User: The target is formate dehydrogenase accessory protein FdhE, from Bacillaceae.

Target sequence: MYPGAGCPACGEPVRLATLEEDGKKVIHCTRCLAQWNAKRLECAHCGNDDHKTILFLTIDGDAVSQIQVCEVCHGYIKIMDTRQYIEKPSAALLDVHSIHLDYVAQDNGYLAAAEKNDLH

Starting antibody Fv, numbered sequentially along each chain: VH: EVQLLESGGGLVQPGGSLRLSCAASGFTFSNSNMSWVRQAPGKGLEWVSSILPIEDNTYYADSVKGRFTISRDNSKNTLYLQMNSLRAEDTAVYYCARDYENKGGKLIFEFVWGQGTTVTVSS VL: QAVLTQPASLSASPGASASLTCTLRSGLSVGSYYIYWYQQKPGSPPQYLLRYYSDSIKQQGSGVPSRFSGSKDASANAGILLISGLQSEDEADYYCMIFHNGGDVFGGGTKLTVL

Modelled complex:
Amino acid sequence: MYPGAGCPACGEPVRLATLEEDGKKVIHCTRCLAQWNAKRLECAHCGNDDHKTILFLTIDGDAVSQIQVCEVCHGYIKIMDTRQYIEKPSAALLDVHSIHLDYVAQDNGYLAAAEKNDLH
Amino acid sequence: EVQLLESGGGLVQPGGSLRLSCAASGFTFSNSNMSWVRQAPGKGLEWVSSILPIEDNTYYADSVKGRFTISRDNSKNTLYLQMNSLRAEDTAVYYCARDYENKGGKLIFEFVWGQGTTVTVSS
Amino acid sequence: QAVLTQPASLSASPGASASLTCTLRSGLSVGSYYIYWYQQKPGSPPQYLLRYYSDSIKQQGSGVPSRFSGSKDASANAGILLISGLQSEDEADYYCMIFHNGGDVFGGGTKLTVL
């Protein structure tokens, strides 16, 4: 089912998803720009779909951003609601402009994608 | 102060129905995983049902599937458990519980339980 | 076979330590789970004590004394609640819990008596 963490095309660790029309979660590779649909309640890193172990962080005053965290592998992914954008930024730009969410996730004890690949 | 207050318990005959309520305050109810957990007299804890904030997905223990329905009303900060086709083995104190709090970009793992409401199913 | 097994009772003296075990059934690995611990005194709802995944990933409930701690014994496939410096108010029922197959799974509970 889940052959491994990372982009199915290039293997780059996943960092970001968007919410598109109809509320679909779309994961974007920030390296090769591949895109694929994902289940809302599934960890992009380890495939965990035990919904009580998938938590969401939000920031007061930010209605378009959330962080999904996994209690099984301790990874996270940033999720941006781009449905209201007139001109949608690239995934790379969204990733750079959301670095504060990476700090929030890591302050809560969750691992960046690169750190997860170093766990053995 | 976080508070959970259950109500709606009582005496009911087998095959009957009850609706439990849990009034919540002191946290962002709409962003929280909420659960019902029960305890039969002199027995241990048994999970009954949970509802998640994402798409209000619901989950049930096998012992209650098809008979119980969990729901919530975010505008009233209230969790519900509709219990149908009640059986003697459903006799228990029913607790409302919150798993974690999302507060200002911080996950706070303070699991909170209400005081419980008693359901007695007896002929 | 029960998913989590706890001994029904345990006794220990004031000032001593108690080690409460929560054993996962074969086929499950304790290393893969947060182990949640709750205390319940007669006539009261359960109270969250702590959860433990590893020494670097664990959370204590606010107001829970540091003499309560969690650990795991991988060779026994068990979560451990250690209570050091036992006091009379520690006499209670103790439940472990894991998230498993989309639900909360509780152990049967251990009655701790402080003699």

Model: All structures and binding effects here are computed predictions, not measurements.

User: What does changing heavy-chain glycine 105 to asparagine do?

Model: The backbone of Gly105, in CDR-H3, hydrogen-bonds to target Thr58 and Asn108. The change is expected to enhance affinity, and this variant becomes the incumbent, the best design so far. Asn105 keeps the Asn108 bond, trades the Thr58 bond for one to the target's Asp60 backbone, and rests against target Val104. Its side chain probably helps by reaching surface that glycine cannot.

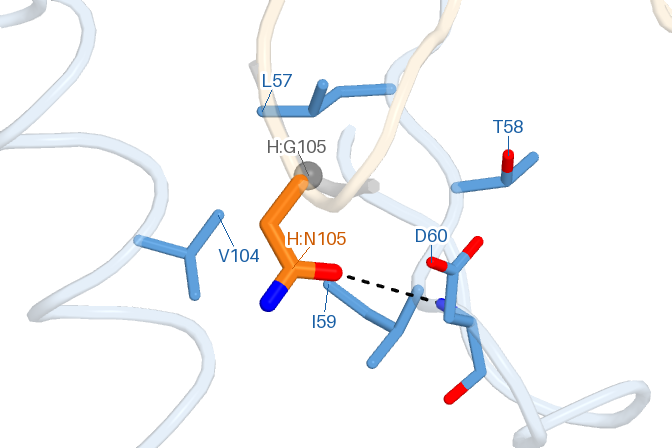
Heavy-chain glycine 105 (old, gray) to asparagine (new, orange), with target Thr58, Asp60 and Val104 in blue. Throughout, dashed lines are the polar contacts of just the one model drawn; a bond that most other predictions lack is treated as absent in the text.

User: What about heavy-chain phenylalanine 109 to arginine with light-chain isoleucine 57 to arginine?

Model: Phe109 in CDR-H3 touches target Leu55, and Ile57 in CDR-L2 touches target His74. The modelled interface deteriorates, so the incumbent stays. Both arginines keep those contacts and add others, including a salt bridge from Arg109 to target Glu71. However, heavy-chain hydrogen bonds to target Lys52, Phe56 and Thr58 disappear, which may outweigh the gains.

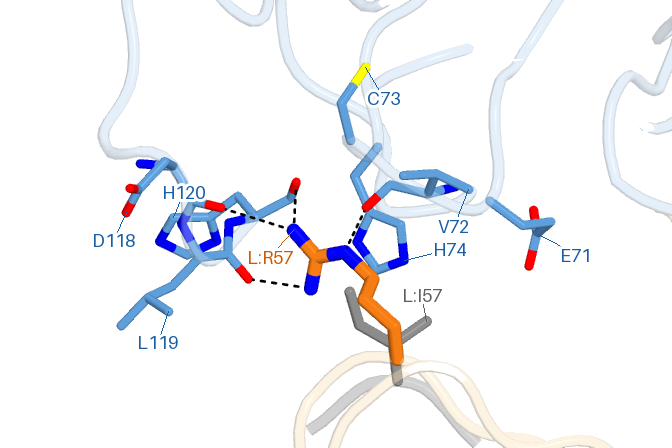
Light-chain isoleucine 57 to arginine near target Val72 and His74, with the old binder overlaid on the new pose.

User: And heavy-chain asparagine 105 to glycine with heavy-chain lysine 106 to arginine?

Model: Asn105 engages target Asp60, Val104 and Asn108, while Lys106 only grazes target Leu57, Asp107 and Asn108. The pair is predicted to be damaging and is dropped. Arg106 stays peripheral, and Gly105 retains only the Asn108 bond. Given the first trial, losing asparagine is the likelier cause.

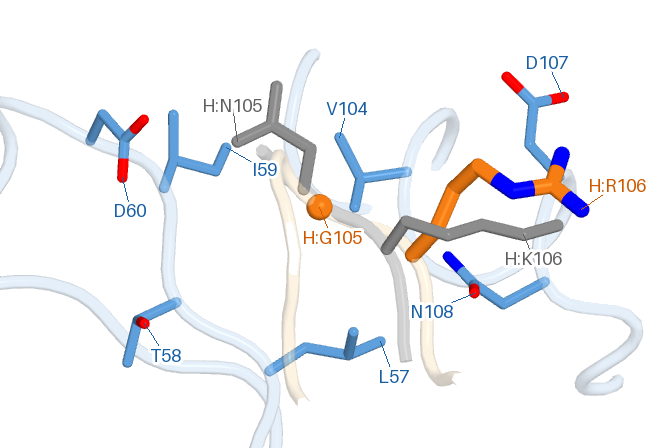
Heavy-chain asparagine 105 to glycine and lysine 106 to arginine, near target Asp60, Val104 and Asn108.

User: How does heavy-chain leucine 107 to phenylalanine fare with light-chain glycine 103 to alanine?

Model: Leu107 in CDR-H3 lies against target Leu57 and Tyr110, its backbone bonded to target Asn108. Gly103 in CDR-L3 brushes target His51. This variant is expected to be a stronger binder, and both changes join the incumbent. Phe107 extends the packing to target Leu55, Phe56, Val69 and Asn108. Ala103 makes little contact, though neighboring backbone gains hydrogen bonds to target Asp50. The ring plausibly fills a hydrophobic patch better, but either change could contribute.

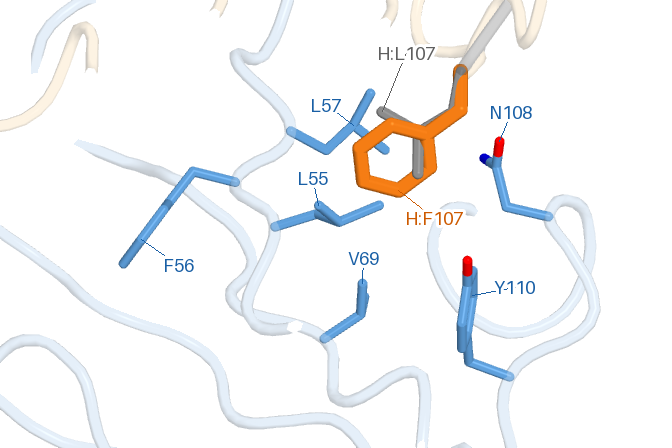
Heavy-chain leucine 107 to phenylalanine among target Leu55, Leu57, Val69 and Tyr110.

User: What follows from heavy-chain tyrosine 59 to threonine with heavy-chain asparagine 102 to leucine?

Model: Tyr59 in CDR-H2 leans on target His51. Asn102 in CDR-H3 touches target Leu57 and hydrogen-bonds to the target backbone at Phe56 and Thr58. The changes are expected to reduce affinity, so neither is kept. Thr59 has no lasting contact, and Leu102 meets target Leu57 and Thr58 with a side chain unable to hydrogen-bond. Either loss could matter.

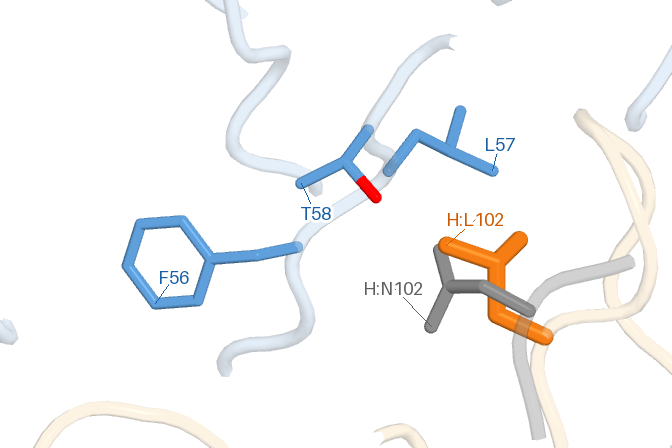
Heavy-chain asparagine 102 to leucine beside target Phe56, Leu57 and Thr58.

User: What about light-chain tyrosine 34 to aspartate?

Model: Tyr34 in CDR-L1 sits against target Glu71 and His74, hydrogen-bonding to the latter. The modelled interface deteriorates sharply, and the incumbent stands. Asp34 keeps the hydrogen bond but puts a negative charge beside Glu71. Repulsion and lost packing are the likely costs.

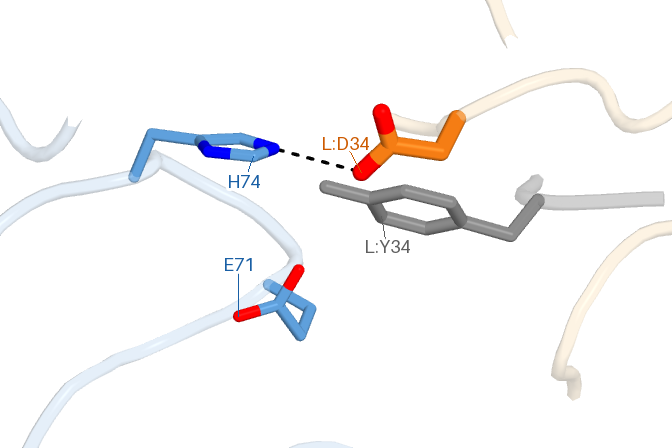
Light-chain tyrosine 34 to aspartate beside target Glu71 and His74.

User: And heavy-chain asparagine 105 to glycine on its own?

Model: Asn105 contacts target Asp60, Val104 and Asn108. The variant is expected to be a weaker binder, so asparagine stays. Glycine preserves only the backbone bond to Asn108, and nothing shifts elsewhere, suggesting that asparagine's own contacts matter.

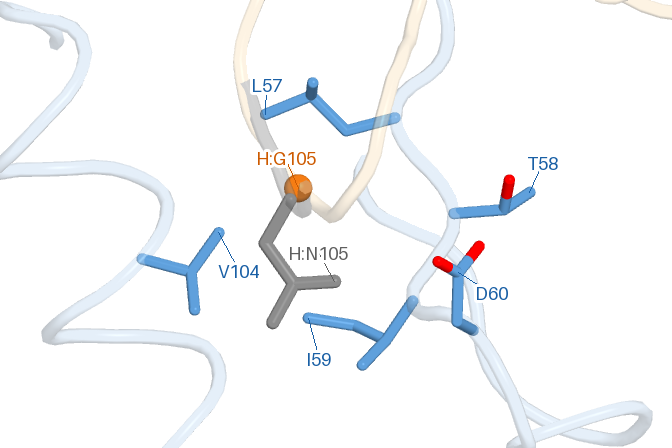
Heavy-chain asparagine 105 to glycine near target Asp60 and Val104.

User: How about heavy-chain lysine 106 to tyrosine with light-chain tyrosine 34 to histidine?

Model: Lys106 skims target Leu57 and Asn108, while Tyr34 engages target Glu71 and His74. The pair is predicted to be tolerated, with no clear gain, so the incumbent remains. Tyr106 stays marginal, and His34 hydrogen-bonds to both Glu71 and His74. Histidine may substitute adequately because it offers a polar ring without negative charge.

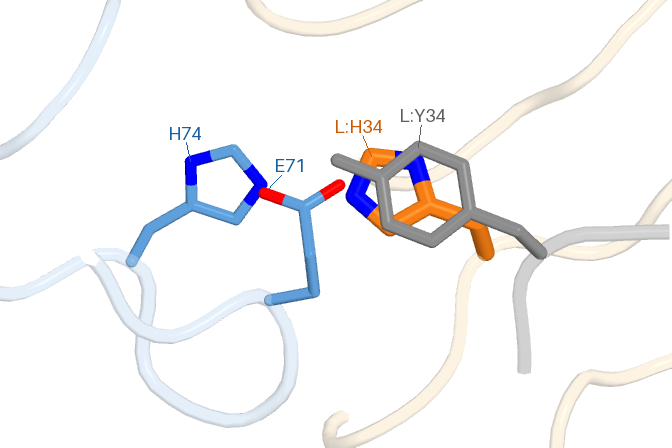
Light-chain tyrosine 34 to histidine beside target Glu71 and His74.

User: What happens with heavy-chain tyrosine 59 to valine and heavy-chain phenylalanine 107 to threonine?

Model: Tyr59 touches target His51, and Phe107 covers the target's hydrophobic patch around Leu57. This trial is predicted to be severely damaging, and both changes are discarded. No reliable binding pose emerges, so the new contacts are unknown. Replacing both rings with small side chains probably removes too much packing.

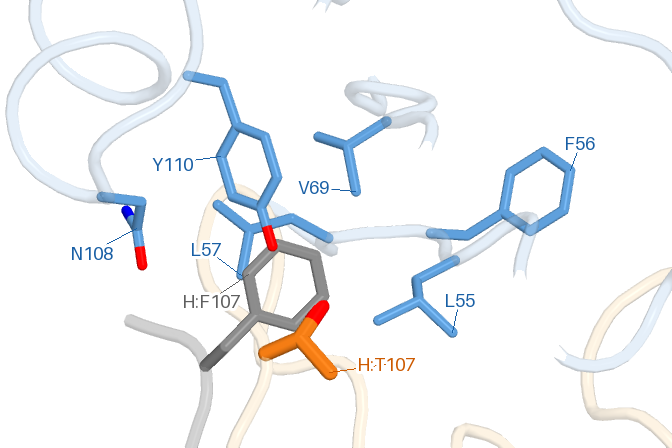
Heavy-chain phenylalanine 107 to threonine, overlaid on the earlier design's pose, near target Leu57, Val69 and Tyr110.

User: And heavy-chain leucine 52 to aspartate with light-chain tyrosine 53 to tryptophan?

Model: Leu52 in CDR-H2 nestles against target Leu41 and His51, and Tyr53 in CDR-L2 against target His74. The result is expected to be a much weaker binder and is set aside. Trp53 spreads onto target Glu71 and Val72, but Asp52 holds no stable contact, and heavy-chain contacts with target Arg40 and Leu57 are lost. Charge at a hydrophobic position may be responsible, though neither change is tested alone.

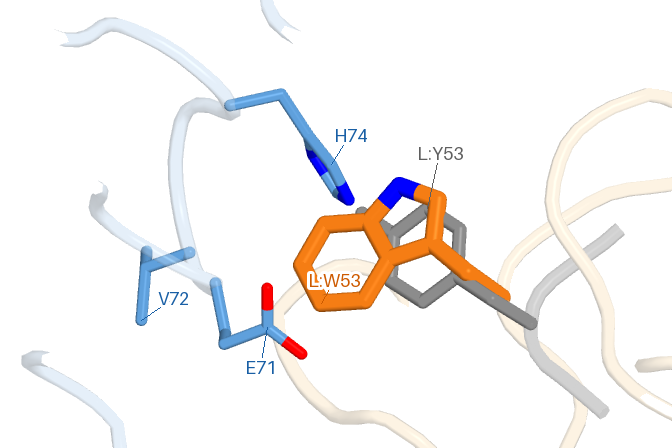
Light-chain tyrosine 53 to tryptophan near target Glu71, Val72 and His74.

User: What does heavy-chain glycine 104 to tyrosine do?

Model: Gly104 in CDR-H3 hardly reaches target Asp60. Predicted affinity is essentially unchanged, and the incumbent keeps glycine. Tyr104 lies against target Thr58 and Asp60, and the contacts do not explain why this brings no benefit.

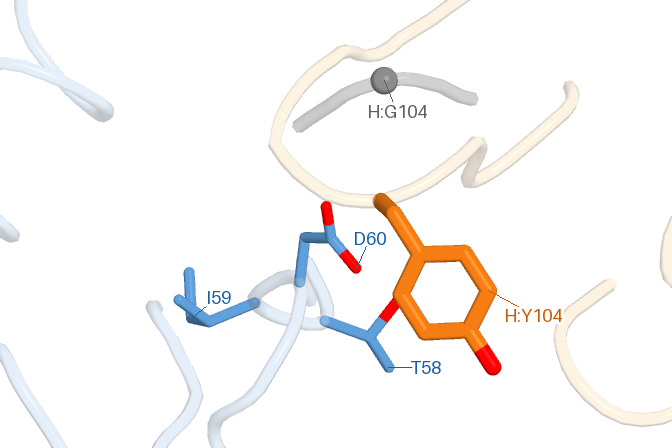
Heavy-chain glycine 104 to tyrosine near target Thr58 and Asp60, with the old binder overlaid on the new pose.

User: What about light-chain tyrosine 34 to histidine with light-chain alanine 103 to tryptophan?

Model: Tyr34 meets target Glu71 and His74, while Ala103 grazes target Lys52. Together the changes are expected to reduce affinity and are dropped. His34 bonds as before, and Trp103 gains no real contact. Since histidine is tolerated in its other pairing, tryptophan's bulk is the likelier problem, though the contacts do not show why.

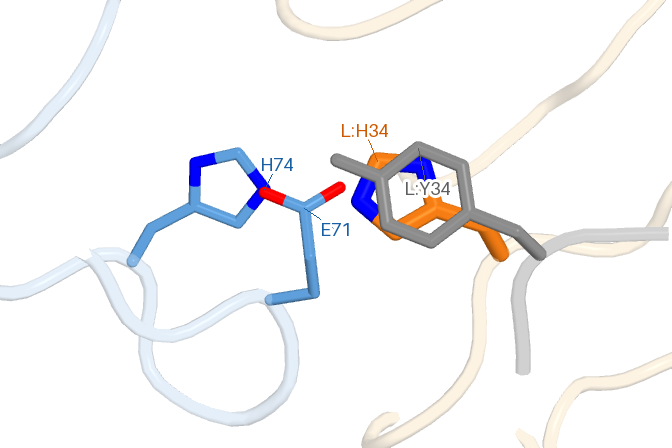
Light-chain tyrosine 34 to histidine with target Glu71 and His74.

User: How does heavy-chain leucine 52 to isoleucine fare with light-chain isoleucine 57 to arginine?

Model: Leu52 touches target Leu41 and His51, and Ile57 touches target His74. The combination is predicted to be advantageous and becomes the incumbent. Those contacts persist, Arg57 hydrogen-bonds to the target's Gly109 backbone, and heavy-chain Ile54 reaches target Leu41. Either the bond or the adjusted packing may help. Arg57 also appears in the second trial, hinting that heavy-chain Arg109 is the liability there.

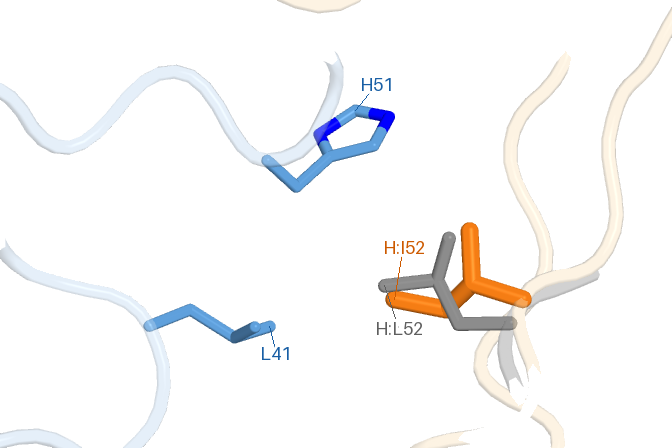
Heavy-chain leucine 52 to isoleucine beside target Leu41 and His51.

User: And heavy-chain asparagine 102 to methionine with light-chain phenylalanine 99 to valine?

Model: Asn102 bonds to the target backbone at Phe56 and Thr58, and Phe99 in CDR-L3 covers target Lys52 and Thr53. The modelled interface deteriorates, leaving the incumbent in place. The smaller Val99 keeps the same partners, while Met102 touches target Leu57 and Thr58 without hydrogen bonds. As with leucine there, losing those bonds is a plausible but unisolated cause.

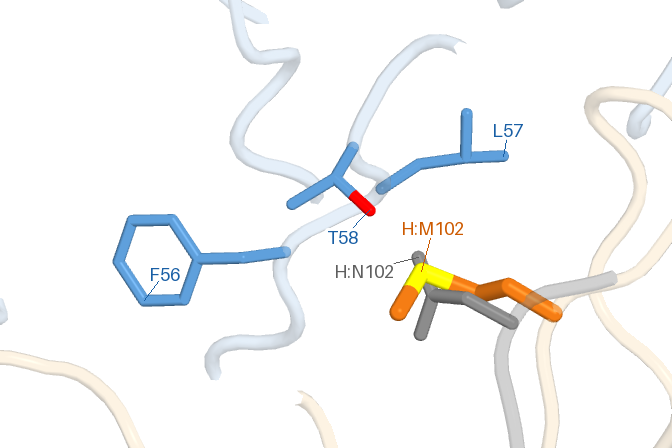
Heavy-chain asparagine 102 to methionine beside target Phe56, Leu57 and Thr58.

User: Which design ranks highest overall?

Model: The incumbent, with this sequence: VH: EVQLLESGGGLVQPGGSLRLSCAASGFTFSNSNMSWVRQAPGKGLEWVSSIIPIEDNTYYADSVKGRFTISRDNSKNTLYLQMNSLRAEDTAVYYCARDYENKGNKFIFEFVWGQGTTVTVSS VL: QAVLTQPASLSASPGASASLTCTLRSGLSVGSYYIYWYQQKPGSPPQYLLRYYSDSRKQQGSGVPSRFSGSKDASANAGILLISGLQSEDEADYYCMIFHNGADVFGGGTKLTVL

It carries heavy-chain Ile52, Asn105 and Phe107 with light-chain Arg57 and Ala103, and is expected to be a much stronger binder than the start.

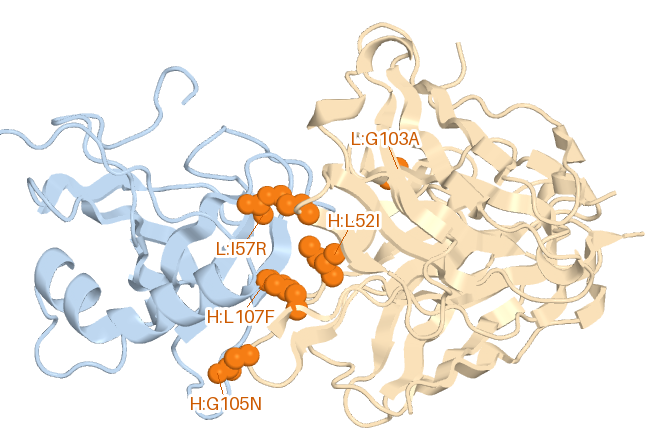
The final complex, with the target pale blue, the binder pale orange and side chains that differ from the start as orange spheres.

User: What does this target want from a binder?

Model: The predictions favor an aromatic ring at heavy-chain 107, over target Leu55, Leu57, Val69 and Tyr110, and asparagines at heavy-chain 102 and 105 that hydrogen-bond to the target backbone. They also favor a branched hydrophobic residue at heavy-chain 52, rings at heavy-chain 59 and 109, and a polar ring at light-chain 34, with light-chain Tyr53 and Arg57 around target His74. Salt bridges from light-chain Arg51 to target Glu71 and from light-chain Asp104 to target Lys52 persist, though no trial tests them.

They disfavor negative charge at light-chain 34 and glycine at heavy-chain 105. Paired changes argue, less directly, against aspartate at heavy-chain 52, nonpolar residues at heavy-chain 102 and shrinking the interface's aromatic side chains. Extra bulk at the edges brings no predicted gain.